Student: The target is an MmyB-like transcription regulator ligand binding domain-containing protein, with this sequence: MSDDERAYAFALSGYGVPLESPDESVTDGLRQLVEAMQPIPAYVRNTRFDILAWNPAIAELFVDYSQLAPHERNTLRLMFLYPPYRTLILNWEEMTRGLLAGFRAAMAQAPDKAPFLALVEDIAAHSEEFRQS

The starting minibinder is: HPSKLYFSAVFPRKNKNGKRKYVMITVELEEEDFEGDATEEHLDRVLEKIKEEYDFDDDDDDEFFLRLRFIWRVKVR

Predicted structure:
Amino acid sequence: MSDDERAYAFALSGYGVPLESPDESVTDGLRQLVEAMQPIPAYVRNTRFDILAWNPAIAELFVDYSQLAPHERNTLRLMFLYPPYRTLILNWEEMTRGLLAGFRAAMAQAPDKAPFLALVEDIAAHSEEFRQS
Amino acid sequence: HPSKLYFSAVFPRKNKNGKRKYVMITVELEEEDFEGDATEEHLDRVLEKIKEEYDFDDDDDDEFFLRLRFIWRVKVR
Repeated sequence: MSDDERAYAFALSGYGVPLESPDESVTDGLRQLVEAMQPIPAYVRNTRFDILAWNPAIAELFVDYSQLAPHERNTLRLMFLYPPYRTLILNWEEMTRGLLAGFRAAMAQAPDKAPFLALVEDIAAHSEEFRQS
Repeated sequence: HPSKLYFSAVFPRKNKNGKRKYVMITVELEEEDFEGDATEEHLDRVLEKIKEEYDFDDDDDDEFFLRLRFIWRVKVR
């Protein structure tokens, strides 16, 4: 069984809690709220842009988030490194400008800046457009 | 100790060149928006925040929100 097939089988099994879970937990109420938005594509993220919960509609629209590695389930990363986000979203430029402003504000207020800096380094390594912004 | 959470929803736009496009709207969640089990009131609060953030002036958008409330009313007793 390939790594891709194993990841797909894991996603189908409904085991959504890997051994290295993020520090932040997703409550039942939050998950239910996102699911209640069906058929409107929706997700929830934290201040570091980690995608914490999503519904089937947004997964079908962009990418099956359950098949992404945890560090890839990141809205800022997807906006710059995953072409469907850029091509399908009309307000992409306005939205990314706002996301970056919010990211800088969140990083300035964070007691631990290392997760924010790691994200910047990761995206900057793969996107010239991000490096210029 | 709670981090701020952000809720994003994606809405279709009429496509003048024949390709389907979308607008993504993001709002900040407060604890009251998702505490406990989800209810019609929780959904209404989030949808109201989205309406405040984005000017929905299309009749299709209004009809869409009405369909959501109808679905919830049928499912919740």

Tutor: All structures and binding effects here are predicted by computation, not measured in a laboratory.

Student: What does K4L+A9W+V46I do to the binder?

Tutor: The modelled interface deteriorates. On the binder's first strand, W9 presses against target M37, I40 and A42, which alanine only grazed, while L4 and I46 change little. Binder F7 and F11 lose their contacts with target A42 and I40, so tryptophan may be crowding its neighbours. The starting design remains the parent.

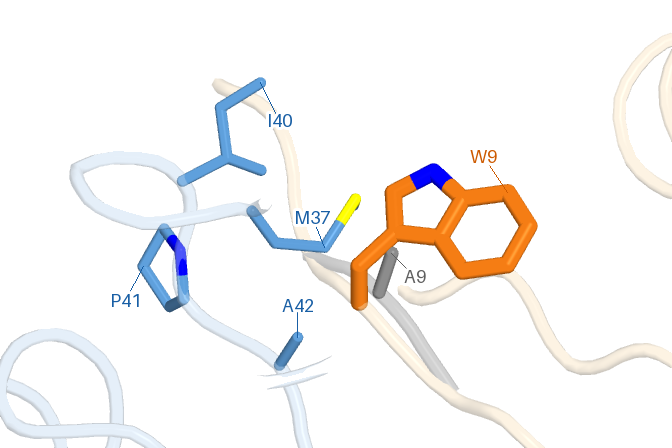
A9W beside target M37, I40, P41 and A42, with the old side chain gray, the new one orange and target residues blue. The close-ups each come from a single predicted structure, whose polar contacts are dashed; the text follows the consensus of the predictions, so the two can differ.

Student: How about F7V+S8Y+K21F?

Tutor: Computed binding goes down. Binder F7 covered a hydrophobic patch, and the smaller valine gives up target L33, V34 and A42. Y8 adds a hydrogen bond to target R45, but F21, on the second strand, loses lysine's hydrogen bond to the target T87 backbone and its packing on L88 and L90. The whole binder also shifts.

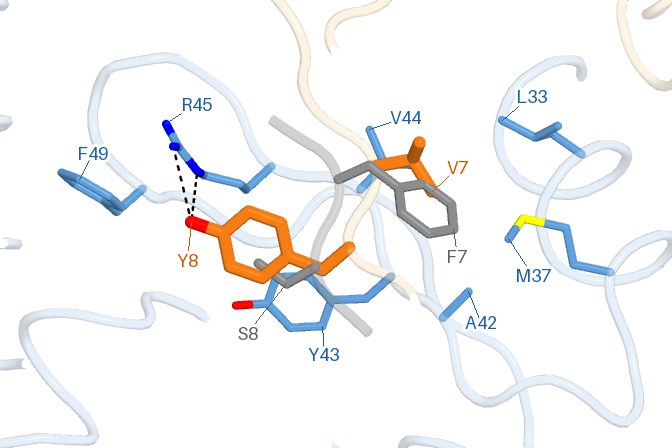
F7V and S8Y with target L33, M37 and A42 through R45.

Student: And Y6N alone?

Tutor: It is predicted to be neutral, so the parent stays. Asparagine keeps the backbone hydrogen bond to target R45 and trades packing on T47 for another bond to R45. The ring appears dispensable at this strand position.

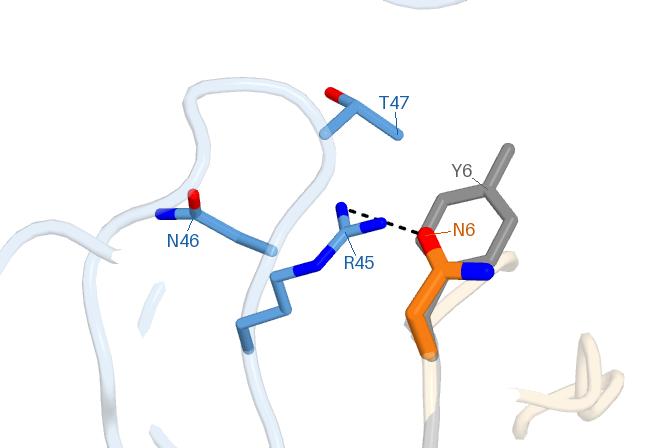
Y6N near target R45, N46 and T47.

Student: What happens with V46F?

Tutor: This mutant underperforms in silico. Valine on the binder's first helix rested against target L33, whereas phenylalanine finds no stable partner, and contacts with target Q32 and I40 are lost elsewhere. The ring is probably too bulky for this spot.

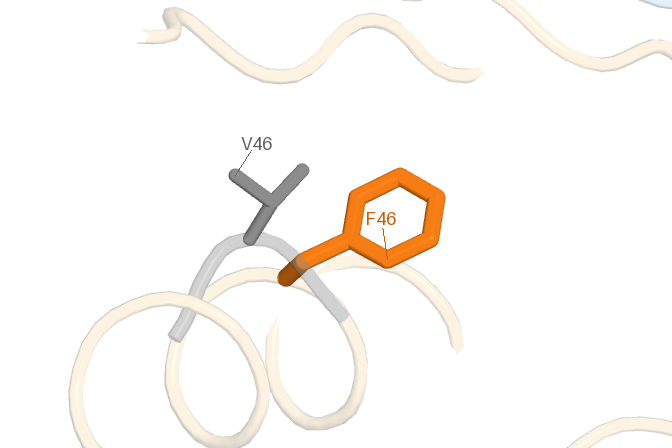
V46F, with the old binder laid onto the new pose and no target residue close enough to draw.

Student: What about L43F, on the same helix?

Tutor: That is predicted to be tolerated, though it is not carried forward. The ring settles against target L33 and A36, which leucine only brushed, but binder Y6 and A38 lose packing, perhaps cancelling the gain.

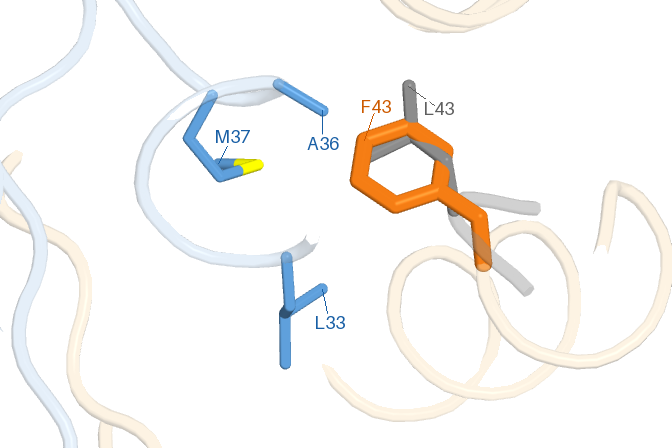
L43F facing target L33, A36 and M37.

Student: How does F7L+F34Y+F70Y fare?

Tutor: The modelled interface improves, and this becomes the parent. L7 gives up target V34 and A42 but holds L33, M37 and V44. In a binder loop, Y34 keeps target L30 and adds V26, while position 70 has no lasting target contact either way. Leucine may fit more comfortably and tyrosine may extend the covered surface, but neither can be credited separately.

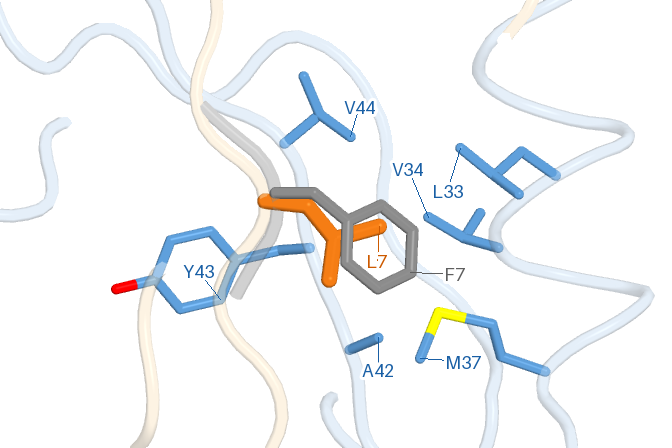
F7L among target L33, V34, M37, A42, Y43 and V44.

Student: What does F11I+R20F+L43W do to that parent?

Tutor: It is predicted to be deleterious. I11 loses phenylalanine's contact with target I40, and F20 loses arginine's faint touch on L88. W43 keeps target A36 but drops M37, which leucine now reaches in the parent. Thinner hydrophobic coverage may explain the result.

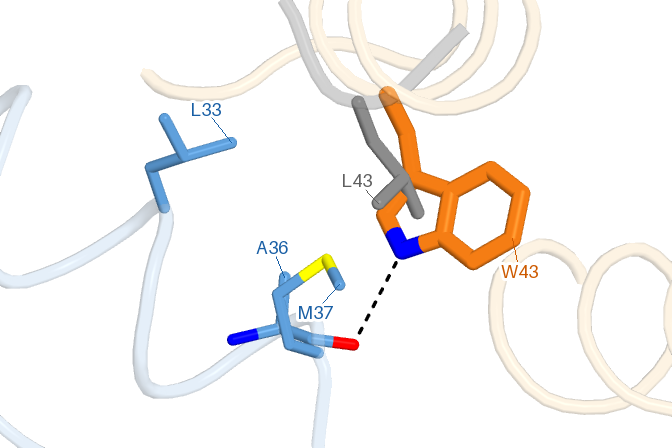
L43W beside target L33, A36 and M37.

Student: And L29R+E35Q+I71T?

Tutor: Computed binding falls sharply. Binder L29, in a loop, lay against target L33 and V44, and arginine leaves both for L30. T71, on the second helix, loses isoleucine's packing on target P39, while position 35 had little contact to lose. Putting polar groups against these nonpolar surfaces is the likely cost.

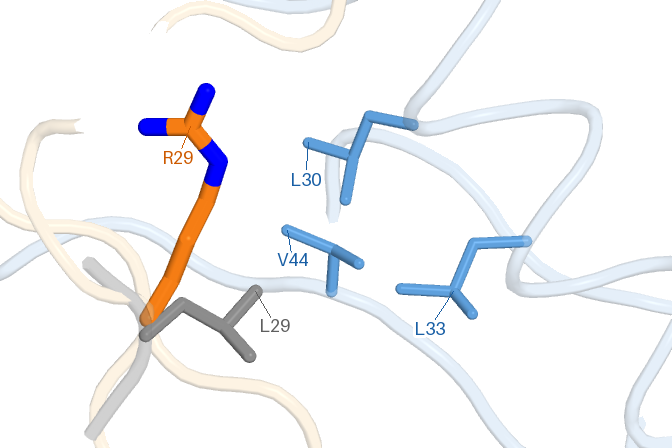
L29R with target L30, L33 and V44.

Student: What comes of K4T+Y22I+E35F?

Tutor: The mutant underperforms in silico. Binder Y22 touched target L61 and formed backbone hydrogen bonds with L88 and L90. I22 instead meets target F62, I89 and M95 and bonds to N91, suggesting that the second strand has slipped. T4 and F35 offer little contact, and binder L7 and V10 lose some packing.

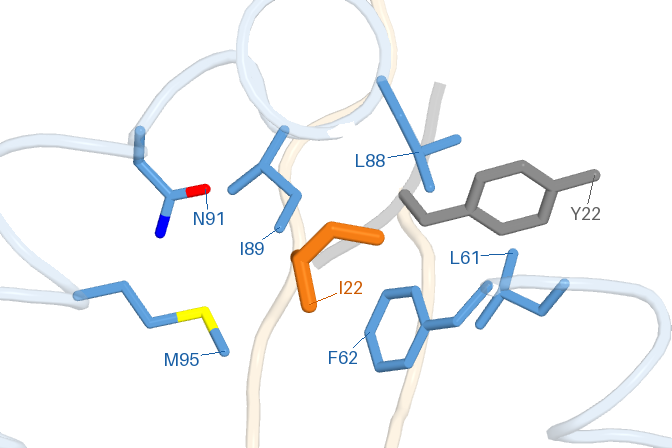
Y22I with target L61, F62, L88, I89, N91 and M95.

Student: How about F11Y+R13E+Y22F?

Tutor: Computed binding is about unchanged, and the parent stays. Y11 lets go of target I40, and E13 of L90. F22 makes much the same new contacts as I22, but also lies against target L61 and L88. That broad packing may offset the losses, and it suggests the original backbone bonds are not essential.

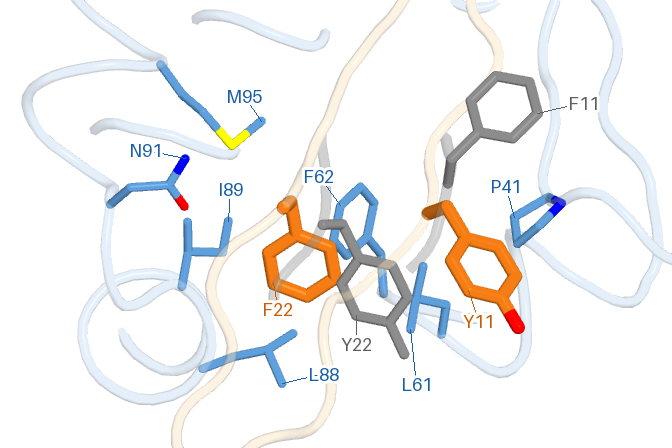
Y22F and F11Y with target P41, L61, F62, L88, I89, N91 and M95, the old binder laid onto the new pose.

Student: What about L7Y+S8Y+Y34L?

Tutor: It is predicted to be severely damaging. No reliable bound arrangement emerges, so there are no new contacts to compare. Binder L7 sat on a hydrophobic patch and S8 paired with target Y43. Adjacent tyrosines might overcrowd that strand, but the loss of the ring at 34 could also matter.

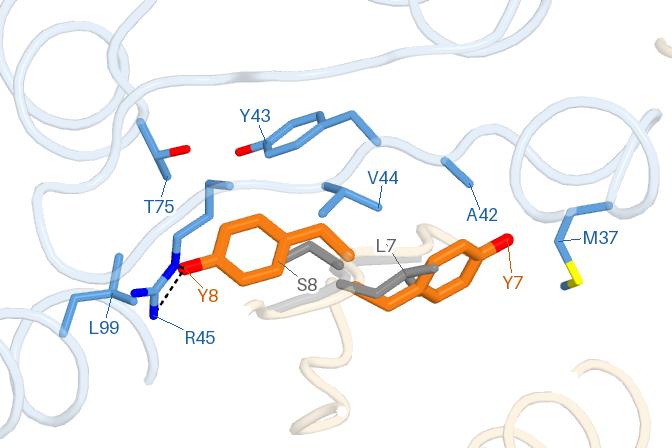
L7Y and S8Y with target M37, A42 through R45, T75 and L99.

Student: And K4P+Y34N+L43W?

Tutor: The modelled interface deteriorates. N34 gains hydrogen bonds to target S25 and T27 but leaves V26. P4 now touches target T47, and W43 trades M37 for L33. Binder L7 and L29 both come away from target L33, so the new polar contacts apparently fail to repay the lost packing.

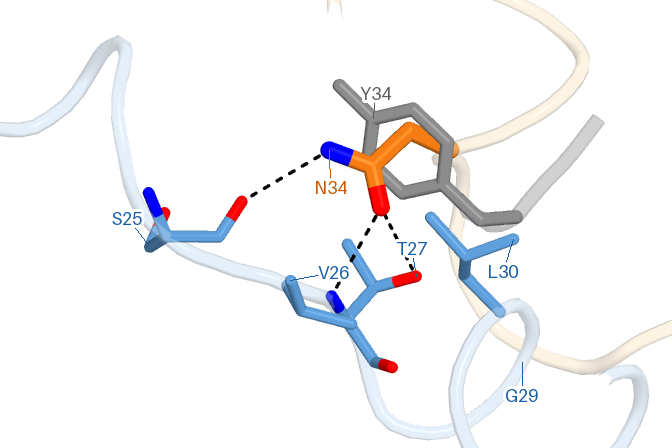
Y34N near target S25, V26, T27, G29 and L30.

Student: What does A9G+Y34K+I71L do?

Tutor: Computed binding goes down. K34 forms a backbone hydrogen bond to target T27 but loses tyrosine's packing on V26 and L30. L71 only skims target P39, and G9, already a marginal position, may make the strand more flexible. Again, binder L7 and L29 leave target L33.

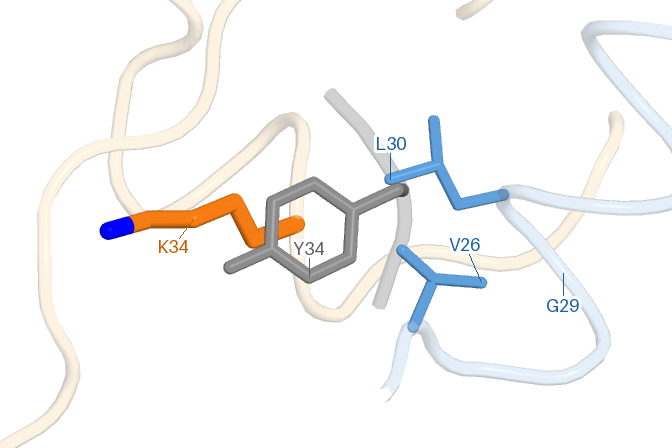
Y34K beside target V26, G29 and L30.

Student: How does L29D+D33N+K75L compare with the parent?

Tutor: It underperforms in silico by a wide margin. Like arginine, D29 abandons target L33 and V44 for L30, and binder L7 loses both too. Binder positions 33 and 75 have at most faint contacts before and after. Either charge at 29 accompanies a large drop, which suggests a need for a hydrophobic residue, although neither replacement appears alone.

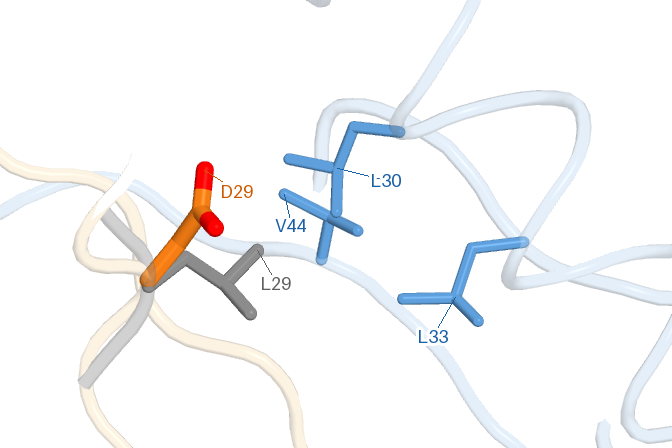
L29D with target L30, L33 and V44.

Student: What about L7F+V10Y+H42N?

Tutor: That combination is predicted to be damaging. F7 regains target V34 and A42 but loses V44. Y10 keeps its backbone bond to target P41 and trades L61 for Y43, I58, F62 and I89. Position 42 still only grazes target L33. Contacts broaden overall, so they don't explain the decline.

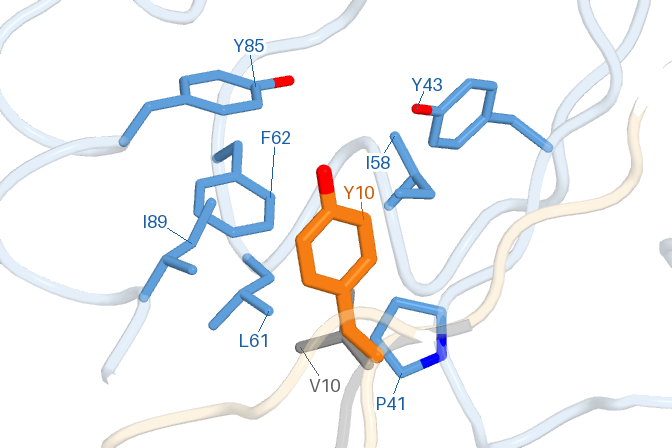
V10Y among target P41, Y43, I58, L61, F62, Y85 and I89.

Student: And L5I?

Tutor: It is predicted to be neutral and is not kept. In the loop before the first strand, isoleucine touches target L30 and N46 just as leucine does, so either shape seems to serve.

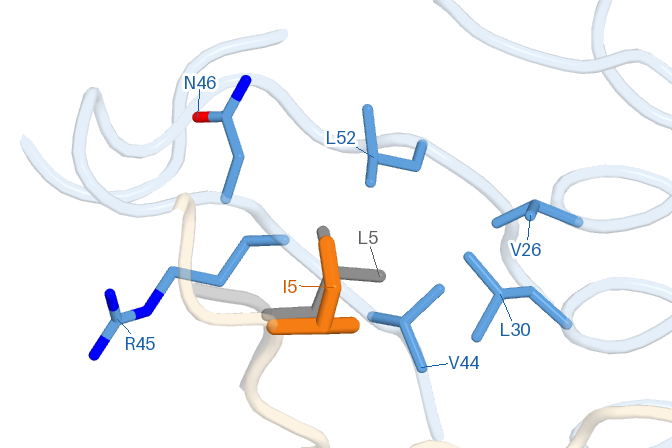
L5I with target V26, L30, V44, R45, N46 and L52.

Student: What happens with H42K?

Tutor: Computed binding goes up, and this mutant becomes the parent. Histidine on the first helix only brushed target L33, and lysine has no persistent target contact. Elsewhere, binder S3 gains a hydrogen bond to target E20, while binder V23 and A38 meet target N91 and Q32. The benefit seems indirect, perhaps from a steadier helix or from attraction to the acidic target.

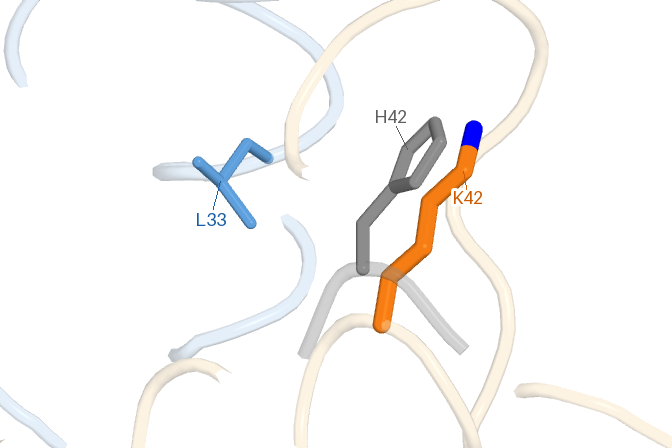
H42K near target L33.

Student: What does Y6P do?

Tutor: The modelled interface deteriorates. Proline retains the packing and a backbone bond with target R45, but binder L7 loses target L33, and the new contacts with target E20 and N91 vanish. Binder D37 also nears the like-charged target D28. Since asparagine was tolerated here, proline's rigid backbone may be distorting the strand.

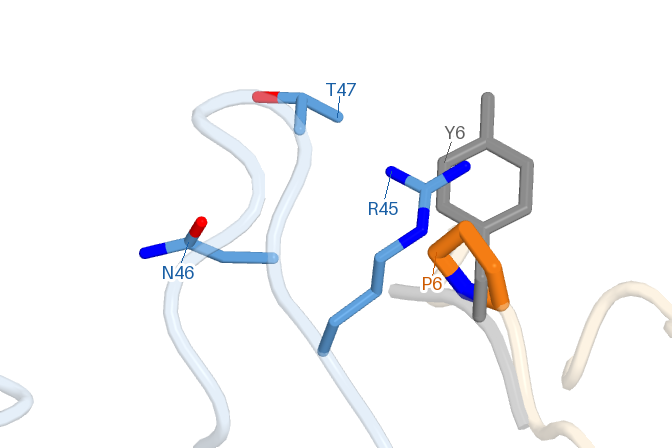
Y6P beside target R45, N46 and T47.

Student: And V23I+A38L+V74K?

Tutor: This mutant underperforms in silico. I23 adds target L90, and the loop residue L38 adds target L33 and a backbone bond to Q32. Position 74 stays clear of the target. However, binder S3, M24 and Y34 lose target E20, F62 and V26, respectively, so the extra bulk may unsettle contacts elsewhere.

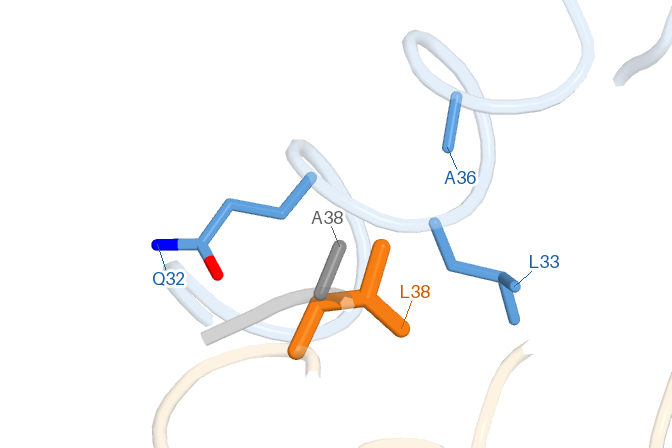
A38L facing target Q32, L33 and A36.

Student: Which design is best overall?

Tutor: The one carrying F7L+F34Y+H42K+F70Y. It far outperforms the start in silico, and its interface is predicted with confidence: HPSKLYLSAVFPRKNKNGKRKYVMITVELEEEDYEGDATEEKLDRVLEKIKEEYDFDDDDDDEFFLRLRYIWRVKVR

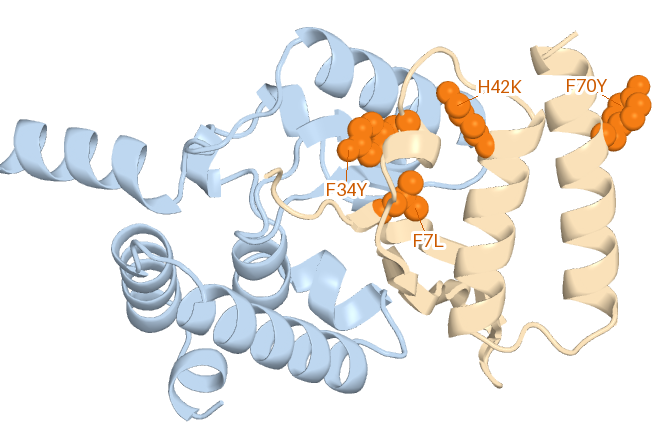
The final complex, with the target pale blue, the binder pale orange and side chains that differ from the start as orange spheres.

Student: So what does this target want from a binder?

Tutor: The predictions favor a strand whose positions 6, 8 and 10 pair with the backbone of target R45, Y43 and P41. A second strand lies along target residues 87 to 91, with an aromatic ring at binder position 22 and methionine at 24 reaching into a hydrophobic cluster.

They also favor moderately sized hydrophobic side chains over target L33, M37 and V44: leucine at binder 7 and 29, leucine or phenylalanine at 43, and valine at 46. Binder Y34 covers target V26 and L30, I71 rests on target P39, and lysine is preferred to histidine at 42.

The clearest things to avoid are proline at 6 and phenylalanine at 46. Mutants with several replacements also warn against charge at 29, losing the ring at 34, tryptophan at 9 or 43, and tyrosine at 7, 8 or 10. Added contacts often bring no predicted benefit, especially when existing hydrophobic packing is lost.